Q: What chemical problem does this site on the bacterial Bro-N domain-containing protein pose for an antibody?

A: The site mixes aromatic and aliphatic side chains with charges of both signs, spread over helices, strands and loops. A binder has to cover the oily parts while giving nearby polar groups suitable partners. All structures and binding effects here are model predictions, and experiments might show otherwise.

Q: The target sequence is: MSSDTKISIRFFDDREVRAVWDEKNAKWWFSALDIVAVLRDQSDYTKNRNYWKYLKAKFKKETNQVVSGTTQLKLMAADGKKYKSDMLDCEGVIALGKEFPSKKANRFIEWFTYSPESIDGKK

The starting antibody Fv is: VH: EVQLVESGGGVVQPGRSLRLSCAASGFTFSNYNMHWVRQAPGRGLEWVAVILNDGSITHYVDSVKGRFTISRDNSKNTLYLQMNSLRAEDTAVYFCASSHPFINGTFAYWGQGTLVTVSS VL: DIQMTQSPSSLSASVGDRVTITCRASQSRIYLLNWYQQKPGKAPNLLIFAADNLKSGVPSRFSGSGSGTEFTLTISSLQPEDFAAYYCLQGYGKSLTFGQGTRLEIK

Here is the predicted structure of the unmutated complex.
Amino acid sequence: MSSDTKISIRFFDDREVRAVWDEKNAKWWFSALDIVAVLRDQSDYTKNRNYWKYLKAKFKKETNQVVSGTTQLKLMAADGKKYKSDMLDCEGVIALGKEFPSKKANRFIEWFTYSPESIDGKK
Amino acid sequence: EVQLVESGGGVVQPGRSLRLSCAASGFTFSNYNMHWVRQAPGRGLEWVAVILNDGSITHYVDSVKGRFTISRDNSKNTLYLQMNSLRAEDTAVYFCASSHPFINGTFAYWGQGTLVTVSS
Amino acid sequence: DIQMTQSPSSLSASVGDRVTITCRASQSRIYLLNWYQQKPGKAPNLLIFAADNLKSGVPSRFSGSGSGTEFTLTISSLQPEDFAAYYCLQGYGKSLTFGQGTRLEIK
Repeated sequence: MSSDTKISIRFFDDREVRAVWDEKNAKWWFSALDIVAVLRDQSDYTKNRNYWKYLKAKFKKETNQVVSGTTQLKLMAADGKKYKSDMLDCEGVIALGKEFPSKKANRFIEWFTYSPESIDGKK
Repeated sequence: EVQLVESGGGVVQPGRSLRLSCAASGFTFSNYNMHWVRQAPGRGLEWVAVILNDGSITHYVDSVKGRFTISRDNSKNTLYLQMNSLRAEDTAVYFCASSHPFINGTFAYWGQGTLVTVSS
Repeated sequence: DIQMTQSPSSLSASVGDRVTITCRASQSRIYLLNWYQQKPGKAPNLLIFAADNLKSGVPSRFSGSGSGTEFTLTISSLQPEDFAAYYCLQGYGKSLTFGQGTRLEIK
């Protein structure tokens, strides 16, 4: 049993945010699609994957550093199989969140960065 | 009301040990990473150590590695710092602080500190 | 790991002045930079998180800006209660490093 991989799942507005601990670099990696789903308030996997592909192309064209910290790790999908998934570190998550001009994105950045007790519950 | 209350500070000779405690209340302690941050008299802030919310992983500033041990007891809502082989440069006010599990450097809650003086 | 160079180390100013404090990181791609205020004999308090997000309850005269390697805390019109020490902290990595601090004193 592969128990050395540390995974954390937290919820923002009932959407999961999956994180994988990288022991070598002492940091968390976050599913880029989970972050996109949260920021867009969108549950459709295909729409989120297409939007993330669009964002990656846009950021590369603009020489934007949002994607420079992206890596790939295998994550378990709903079908029980593991797939390579684009992952962001904390800096990448914040950078991506700041590209969304919305109150939801601001609440997400606050939750992700600064999470007072009242936010961890159902707020 | 959130409270973090440090205790265990005092005056000790070099080479001796102290154990600091930080009692937490008013929030779900096991949801937060916990830190020790110190401040020498008249000096700036120095991060010392972190322990993740479930106690699984710890990290330390280089100057204390091998001498200090951070630990927590989530059933007692208490954070600890075991300080061995104390040196004069460890003299400081020691604060405990909490952070979000993903973001180590955003300290939501702070204690008021406990003074450790290491002198002959 | 990441070094934070904060300037100035001390600053004298008058009530009503606009002041600026700068923090520079030794590595790029920093977005998780936080600012703290510390009054004498007290614990630090968070002012700004993730470079430019004002913590709830902090007066609007405080603002932050920057990304990558250079970050600024601005107080648009100093009040008597703003005379304190200020610290930046990068909020990421296995070791955390505060800037050395800025003492803001009444002129």

How are their residues told apart?

A: Binder residues carry HC or LC, for heavy or light chain, and all others belong to the target. Numbering is sequential along each chain.

Q: In CDR-H3, the backbone of HC Pro101 hydrogen-bonds to target Trp28, HC Ile103 packs against Cys90, Phe112 and Thr113, and HC Ala108 grazes Tyr114. Suppose phenylalanine, alanine and proline take their respective places. What happens to binding?

A: It likely improves, and this candidate becomes the baseline. HC Phe101 lies against Ser8, Arg10 and Trp28, HC Ala103 touches only Thr113, and HC Pro108 rests on Tyr114. The swaps come together, so none can yet take the credit.

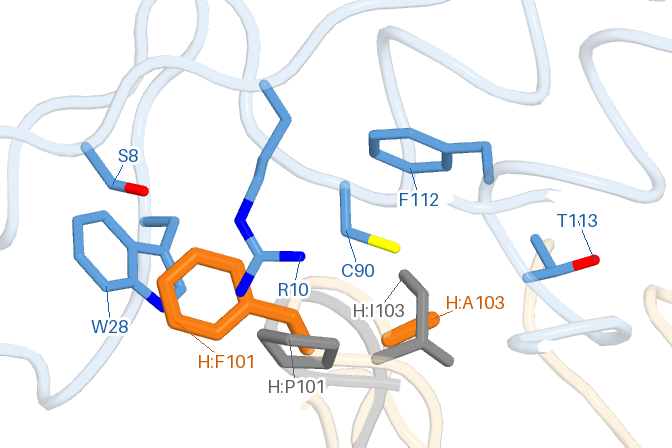
Phenylalanine in place of HC Pro101 and alanine in place of HC Ile103 near Arg10, Trp28, Phe112 and Thr113, with old side chains gray, new ones orange and target residues blue. Throughout, dashed lines are the polar contacts of just the one model drawn; only those that persist from model to model count as bonds in the text.

Q: Does proline in place of HC Phe101, with alanine in place of HC Pro108, weaken binding? The old residues touch Ser8, Arg10, Trp28 and Tyr114.

A: No, predicted binding looks unaffected, and the baseline stays. HC Pro101 meets Ile119, and HC Ala108 still reaches Tyr114. Only HC Ala103 now differs from the start, which suggests it supplies much of the earlier gain.

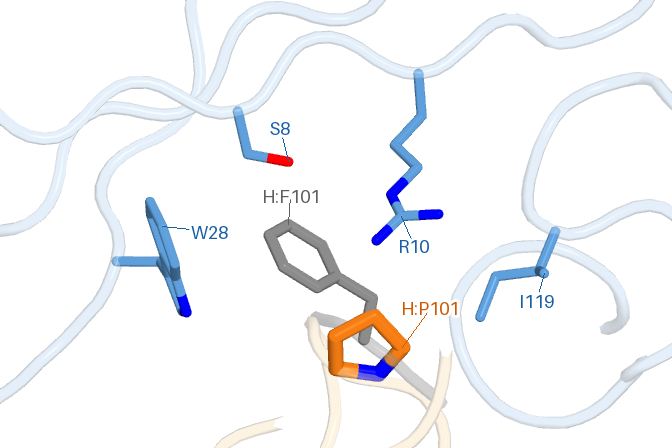
Proline in place of HC Phe101, with target Ser8, Arg10, Trp28 and Ile119.

Q: Rate methionine in place of HC Ala103, which touches Thr113.

A: Neutral, most likely, so alanine stays. Methionine reaches Cys90 and Phe112 as well, much as isoleucine does, without predicted benefit. Perhaps isoleucine's branching suits this loop poorly, though the contacts don't settle it.

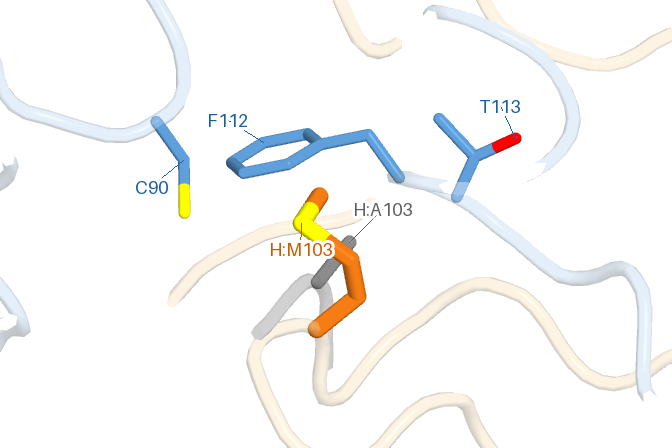
Methionine in place of HC Ala103, with target Cys90, Phe112 and Thr113.

Q: HC His100 hydrogen-bonds to the backbone of Trp111 and Phe112 and packs against them and Thr113, while LC Tyr92 touches Glu91. With tryptophan and asparagine in their respective places, does the candidate lose affinity?

A: No, predicted affinity is preserved, and the baseline stands. HC Trp100 spreads to Arg10 and Ser115 but drops the hydrogen bond to Phe112, and LC Asn92 still touches Glu91. Gains and losses may cancel.

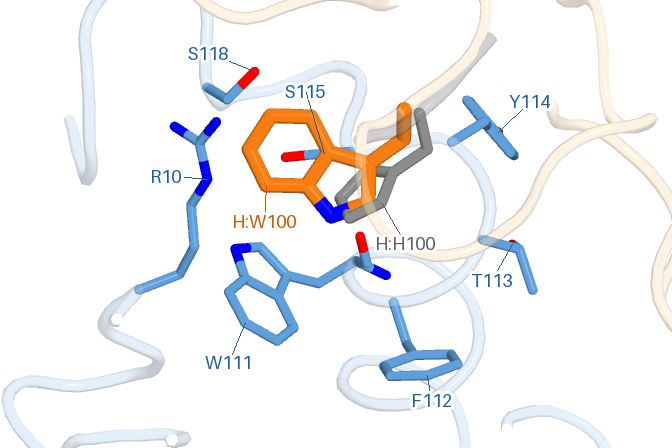
Tryptophan in place of HC His100, with target Arg10, Trp111, Phe112, Thr113 and Ser115.

Q: Assess tryptophan in place of HC Ser56, which hydrogen-bonds to Lys6, with tyrosine in place of LC Phe49, a framework residue against Glu110 and Tyr114. Is affinity gained or lost?

A: Likely neither, and the baseline is unchanged. HC Trp56 trades the hydrogen bond for packing on Lys6. LC Tyr49 keeps the old contacts and adds Ile109, but its hydroxyl finds no evident partner.

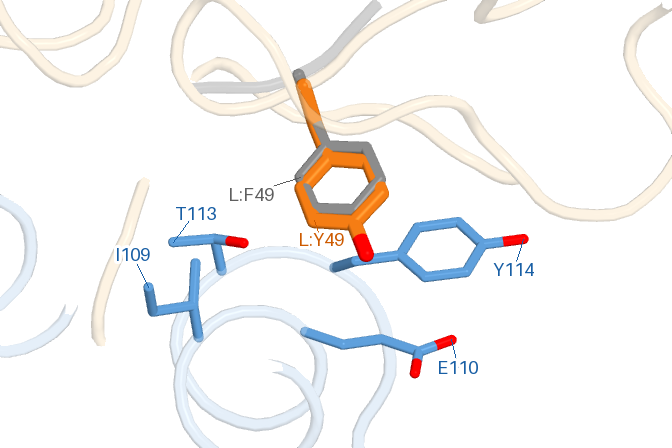
Tyrosine in place of LC Phe49, with target Ile109, Glu110 and Tyr114.

Q: HC Phe102 sits among Arg10, Ala19, Trp28, Phe30 and Phe112, and LC Ile30 grazes Glu91. What's the outcome of arginine in place of HC Phe102 with proline in place of LC Ile30?

A: A predicted improvement, giving a new baseline. HC Arg102 packs against Phe30, Trp111 and Phe112 and hydrogen-bonds to the backbone of the latter pair. Carbonyls near a helix end suit a positive donor, which may outweigh repulsion from nearby Arg10. LC Pro30 hardly touches Glu91, but neighboring LC Arg29 gains a salt bridge to it, so either swap could contribute.

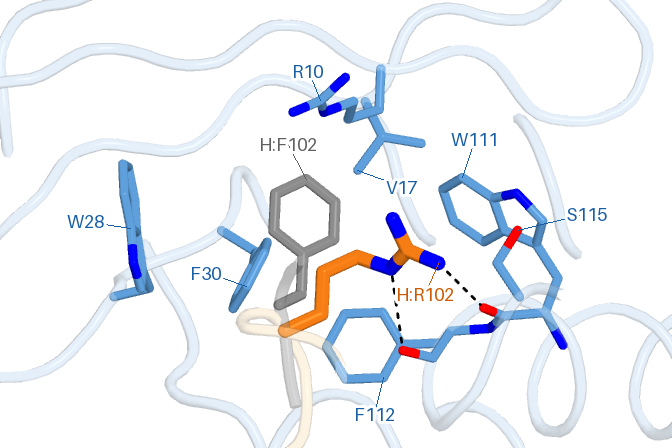
Arginine in place of HC Phe102, with target Arg10, Phe30, Trp111 and Phe112.

Q: Suppose methionine goes in place of HC Arg102, with its aromatic packing and its hydrogen bonds to target backbone. What happens?

A: Binding probably weakens sharply, so arginine stays. Methionine still packs against Phe30, Trp111 and Phe112, but the hydrogen bonds vanish. This lone swap suggests that arginine's charged tip matters beyond simply filling the space.

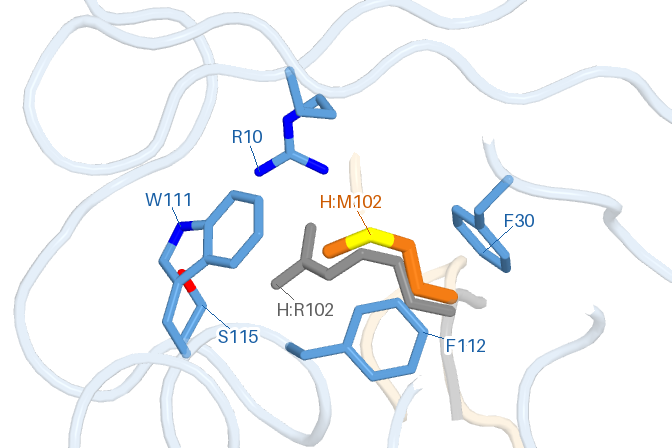
Methionine in place of HC Arg102, with target Phe30, Trp111 and Phe112.

Q: In CDR-H1, HC Asn31 hydrogen-bonds to Arg10. Does aspartate in place of HC Asn31 weaken binding?

A: No, it is predicted to strengthen it, and this becomes the baseline. The hydrogen bond turns into a salt bridge with little change in shape. The negative charge may also ease the repulsion between target Arg10 and HC Arg102.

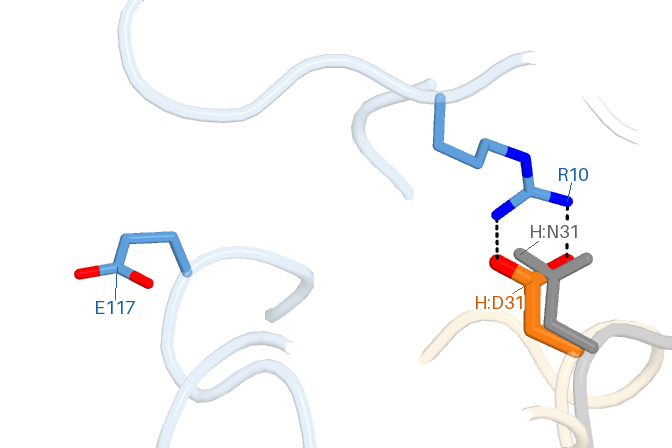
Aspartate in place of HC Asn31, with target Arg10 and Glu117.

Q: Rate serine in place of HC Asp31 with asparagine in place of LC Asp52. The aspartates form salt bridges with Arg10 and Lys98, respectively.

A: Harmful, most likely, so the aspartates remain. HC Ser31 has no stable contact, and LC Asn52 holds Lys98 by a hydrogen bond alone. Lost charge pairing is the probable cause, though each swap's share is unclear.

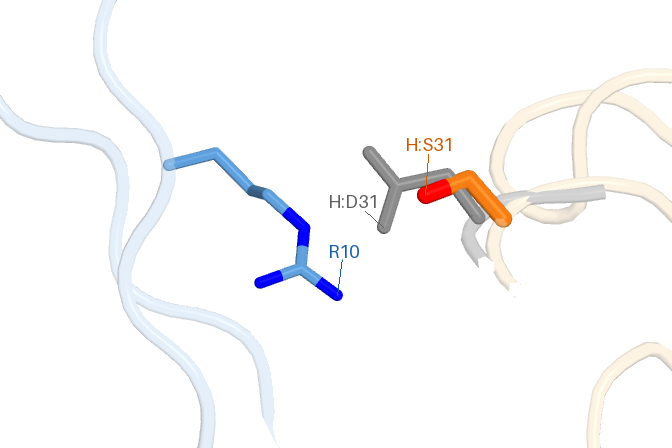
Serine in place of HC Asp31, with target Arg10.

Q: Take proline in place of HC Ala103, arginine in place of HC Pro108 and asparagine in place of LC Asp52. The old residues meet Thr113, Tyr114 and Lys98, respectively. Does this candidate lose affinity?

A: Yes, predicted affinity falls steeply, and the baseline holds. HC Arg108 still touches Tyr114, but HC Pro103 leaves Thr113, the Lys98 salt bridge becomes a hydrogen bond, and HC Arg102 loses its bonds to target backbone. Proline may distort the loop, though no swap is isolated.

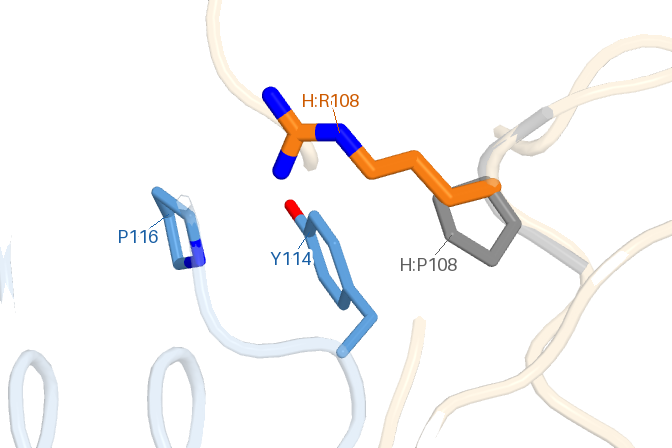
Arginine in place of HC Pro108, with target Tyr114 and Pro116.

Q: Assess tyrosine in place of HC Asp31, the salt-bridge partner of Arg10. Gain or loss?

A: Likely a loss of affinity, so aspartate stays. Tyrosine hydrogen-bonds to Arg10 and packs against it, while HC Phe101 loses touch with that arginine. Like asparagine and serine, tyrosine is neutral, which points to charge as aspartate's advantage.

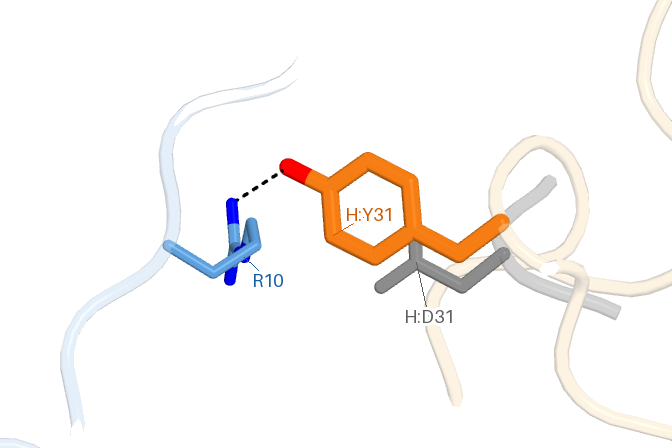
Tyrosine in place of HC Asp31, with target Arg10.

Q: HC Asp31 pairs with Arg10, HC Arg102 bonds to the backbone of Trp111 and Phe112, and LC Asn53 hydrogen-bonds to Lys98. What's the outcome of arginine, phenylalanine and arginine in their respective places?

A: A large predicted reduction, with a shifted pose, and the baseline is kept. HC Arg31 only brushes Arg10. HC Phe102 packs broadly but lacks the hydrogen bonds, and LC Arg53 bonds to Asn106 while sitting near the like charge of Lys98. Each could plausibly hurt.

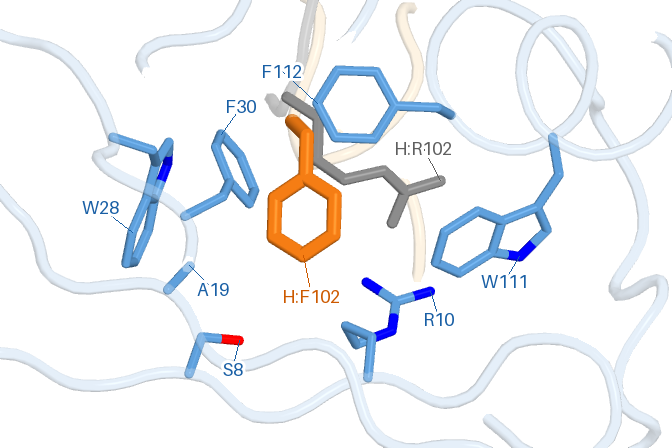
Phenylalanine in place of HC Arg102, with target Arg10, Trp28, Phe30, Trp111 and Phe112.

Q: HC Tyr32 hydrogen-bonds to the backbone of Tyr114. Suppose phenylalanine goes in place of HC Tyr32. What happens to binding?

A: Probably little change, and tyrosine is retained. Phenylalanine loses the bond and only skims Tyr114, so that bond seems to add little, perhaps because water can replace it.

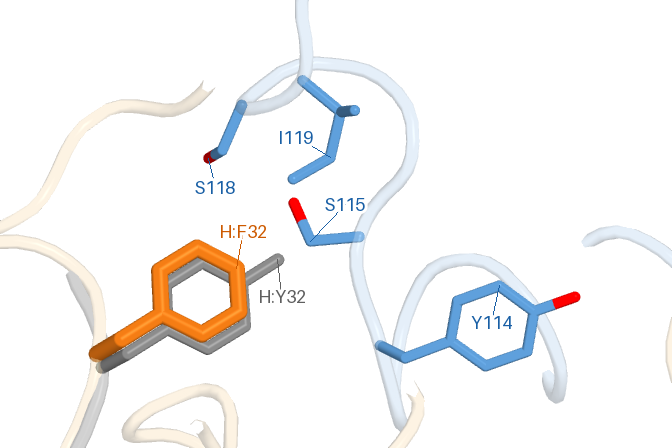
Phenylalanine in place of HC Tyr32, with target Tyr114 and Ser115.

Q: HC Phe27 grazes Ser118, HC Phe101 covers Ser8, Arg10 and Trp28, and LC Tyr31 lies on Ile94, Ala95 and Lys98. Does leucine in place of each weaken binding?

A: Yes, greatly, by prediction, and the baseline stays. No reliable pose emerges, so there are no new contacts to read. The rings may supply packing or loop support that leucine cannot, but which matters is unknown.

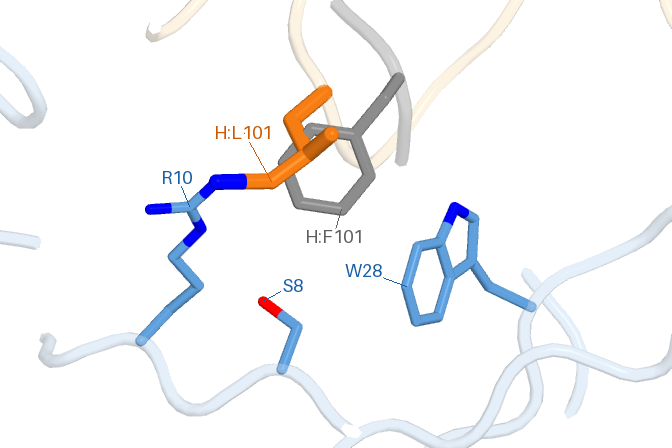
Leucine in place of HC Phe101, with target Ser8, Arg10 and Trp28.

Q: Rate isoleucine in place of LC Asn53, which hydrogen-bonds to Lys98, with serine in place of LC Tyr92, which now has no lasting contact.

A: Neutral, most likely, and neither is adopted. LC Ile53 packs against Ile109, perhaps making up for the lost hydrogen bond, and LC Ser92 makes no stable contact either.

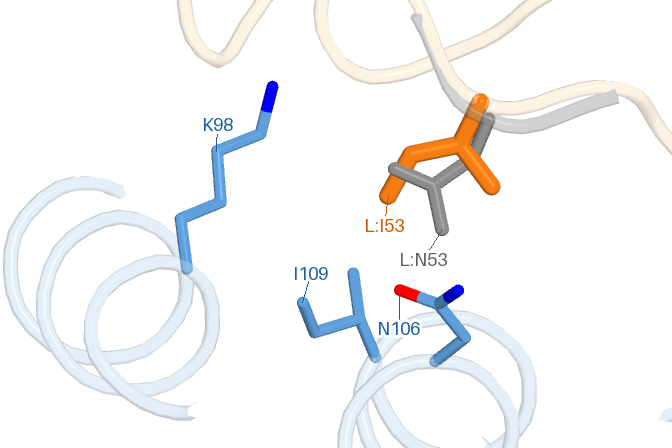
Isoleucine in place of LC Asn53, with target Lys98, Asn106 and Ile109.

Q: With arginine in place of HC Phe101, whose ring meets Ser8, Arg10 and Trp28, does the candidate lose affinity?

A: Yes, a large loss is predicted, so phenylalanine stays. HC Arg101 scarcely reaches Ser8 and Arg10, and HC Asp31 loses its salt bridge. Since proline is tolerated in an earlier candidate, extra positive charge near target Arg10 and HC Arg102 may matter more than the missing ring.

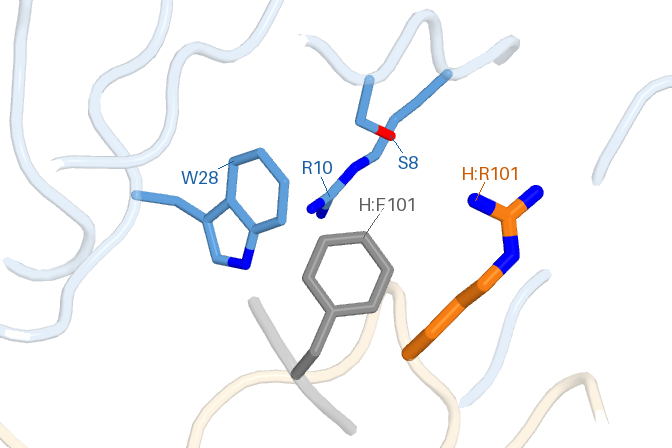
Arginine in place of HC Phe101, with target Ser8, Arg10 and Trp28.

Q: HC His100 now only brushes Arg10 and Thr113 through Ser115, while LC Arg29 forms a salt bridge with Glu91. Assess glutamate in place of HC His100 with glutamine in place of LC Arg29.

A: It is likely to lose much of its affinity, and the baseline stands. No trustworthy pose is found. Glutamine cannot form the salt bridge, and glutamate might draw HC Arg102 away from the target, but neither explanation can be checked.

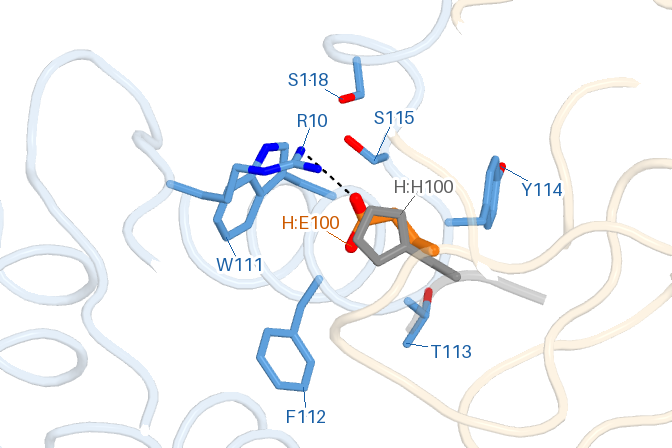
Glutamate in place of HC His100, with target Arg10, Trp111, Phe112, Thr113 and Tyr114.

Q: Which design comes out best overall?

A: The baseline carrying HC Asp31, HC Phe101, HC Arg102, HC Ala103, HC Pro108 and LC Pro30. It is predicted to bind far better than the start, with a confidently modelled interface.

Its sequence is: VH: EVQLVESGGGVVQPGRSLRLSCAASGFTFSDYNMHWVRQAPGRGLEWVAVILNDGSITHYVDSVKGRFTISRDNSKNTLYLQMNSLRAEDTAVYFCASSHFRANGTFPYWGQGTLVTVSS VL: DIQMTQSPSSLSASVGDRVTITCRASQSRPYLLNWYQQKPGKAPNLLIFAADNLKSGVPSRFSGSGSGTEFTLTISSLQPEDFAAYYCLQGYGKSLTFGQGTRLEIK

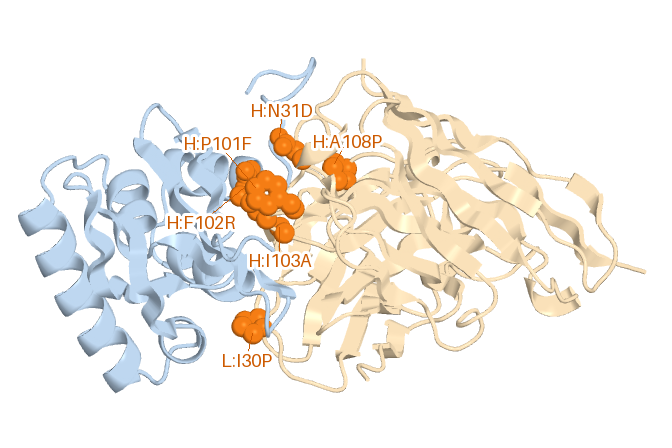
The whole final complex, with the target pale blue, the binder pale orange and side chains that differ from the start as orange spheres.

Q: What does this target want from a binder?

A: Most clearly, the predictions favor arginine at HC 102, packing among the target's aromatics while hydrogen-bonding to the backbone of Trp111 and Phe112, and a negative charge at HC 31 for Arg10. They favor an uncharged residue at HC 101, and alanine or methionine at HC 103.

With less direct evidence, they support keeping LC Asp52 against Lys98, LC Arg29 against Glu91 and the ring of LC Tyr31 over Ile94 and Ala95. An aromatic at LC 49 covers Ile109 and Tyr114, while HC 32, HC 56 and LC 92 appear tolerant.

They disfavor a purely hydrophobic residue at HC 102, a neutral one at HC 31, further positive charge near Arg10 and, tentatively, proline at HC 103. Added bulk alone brings little predicted gain, and matching charges and backbone hydrogen bonds appears to count for more.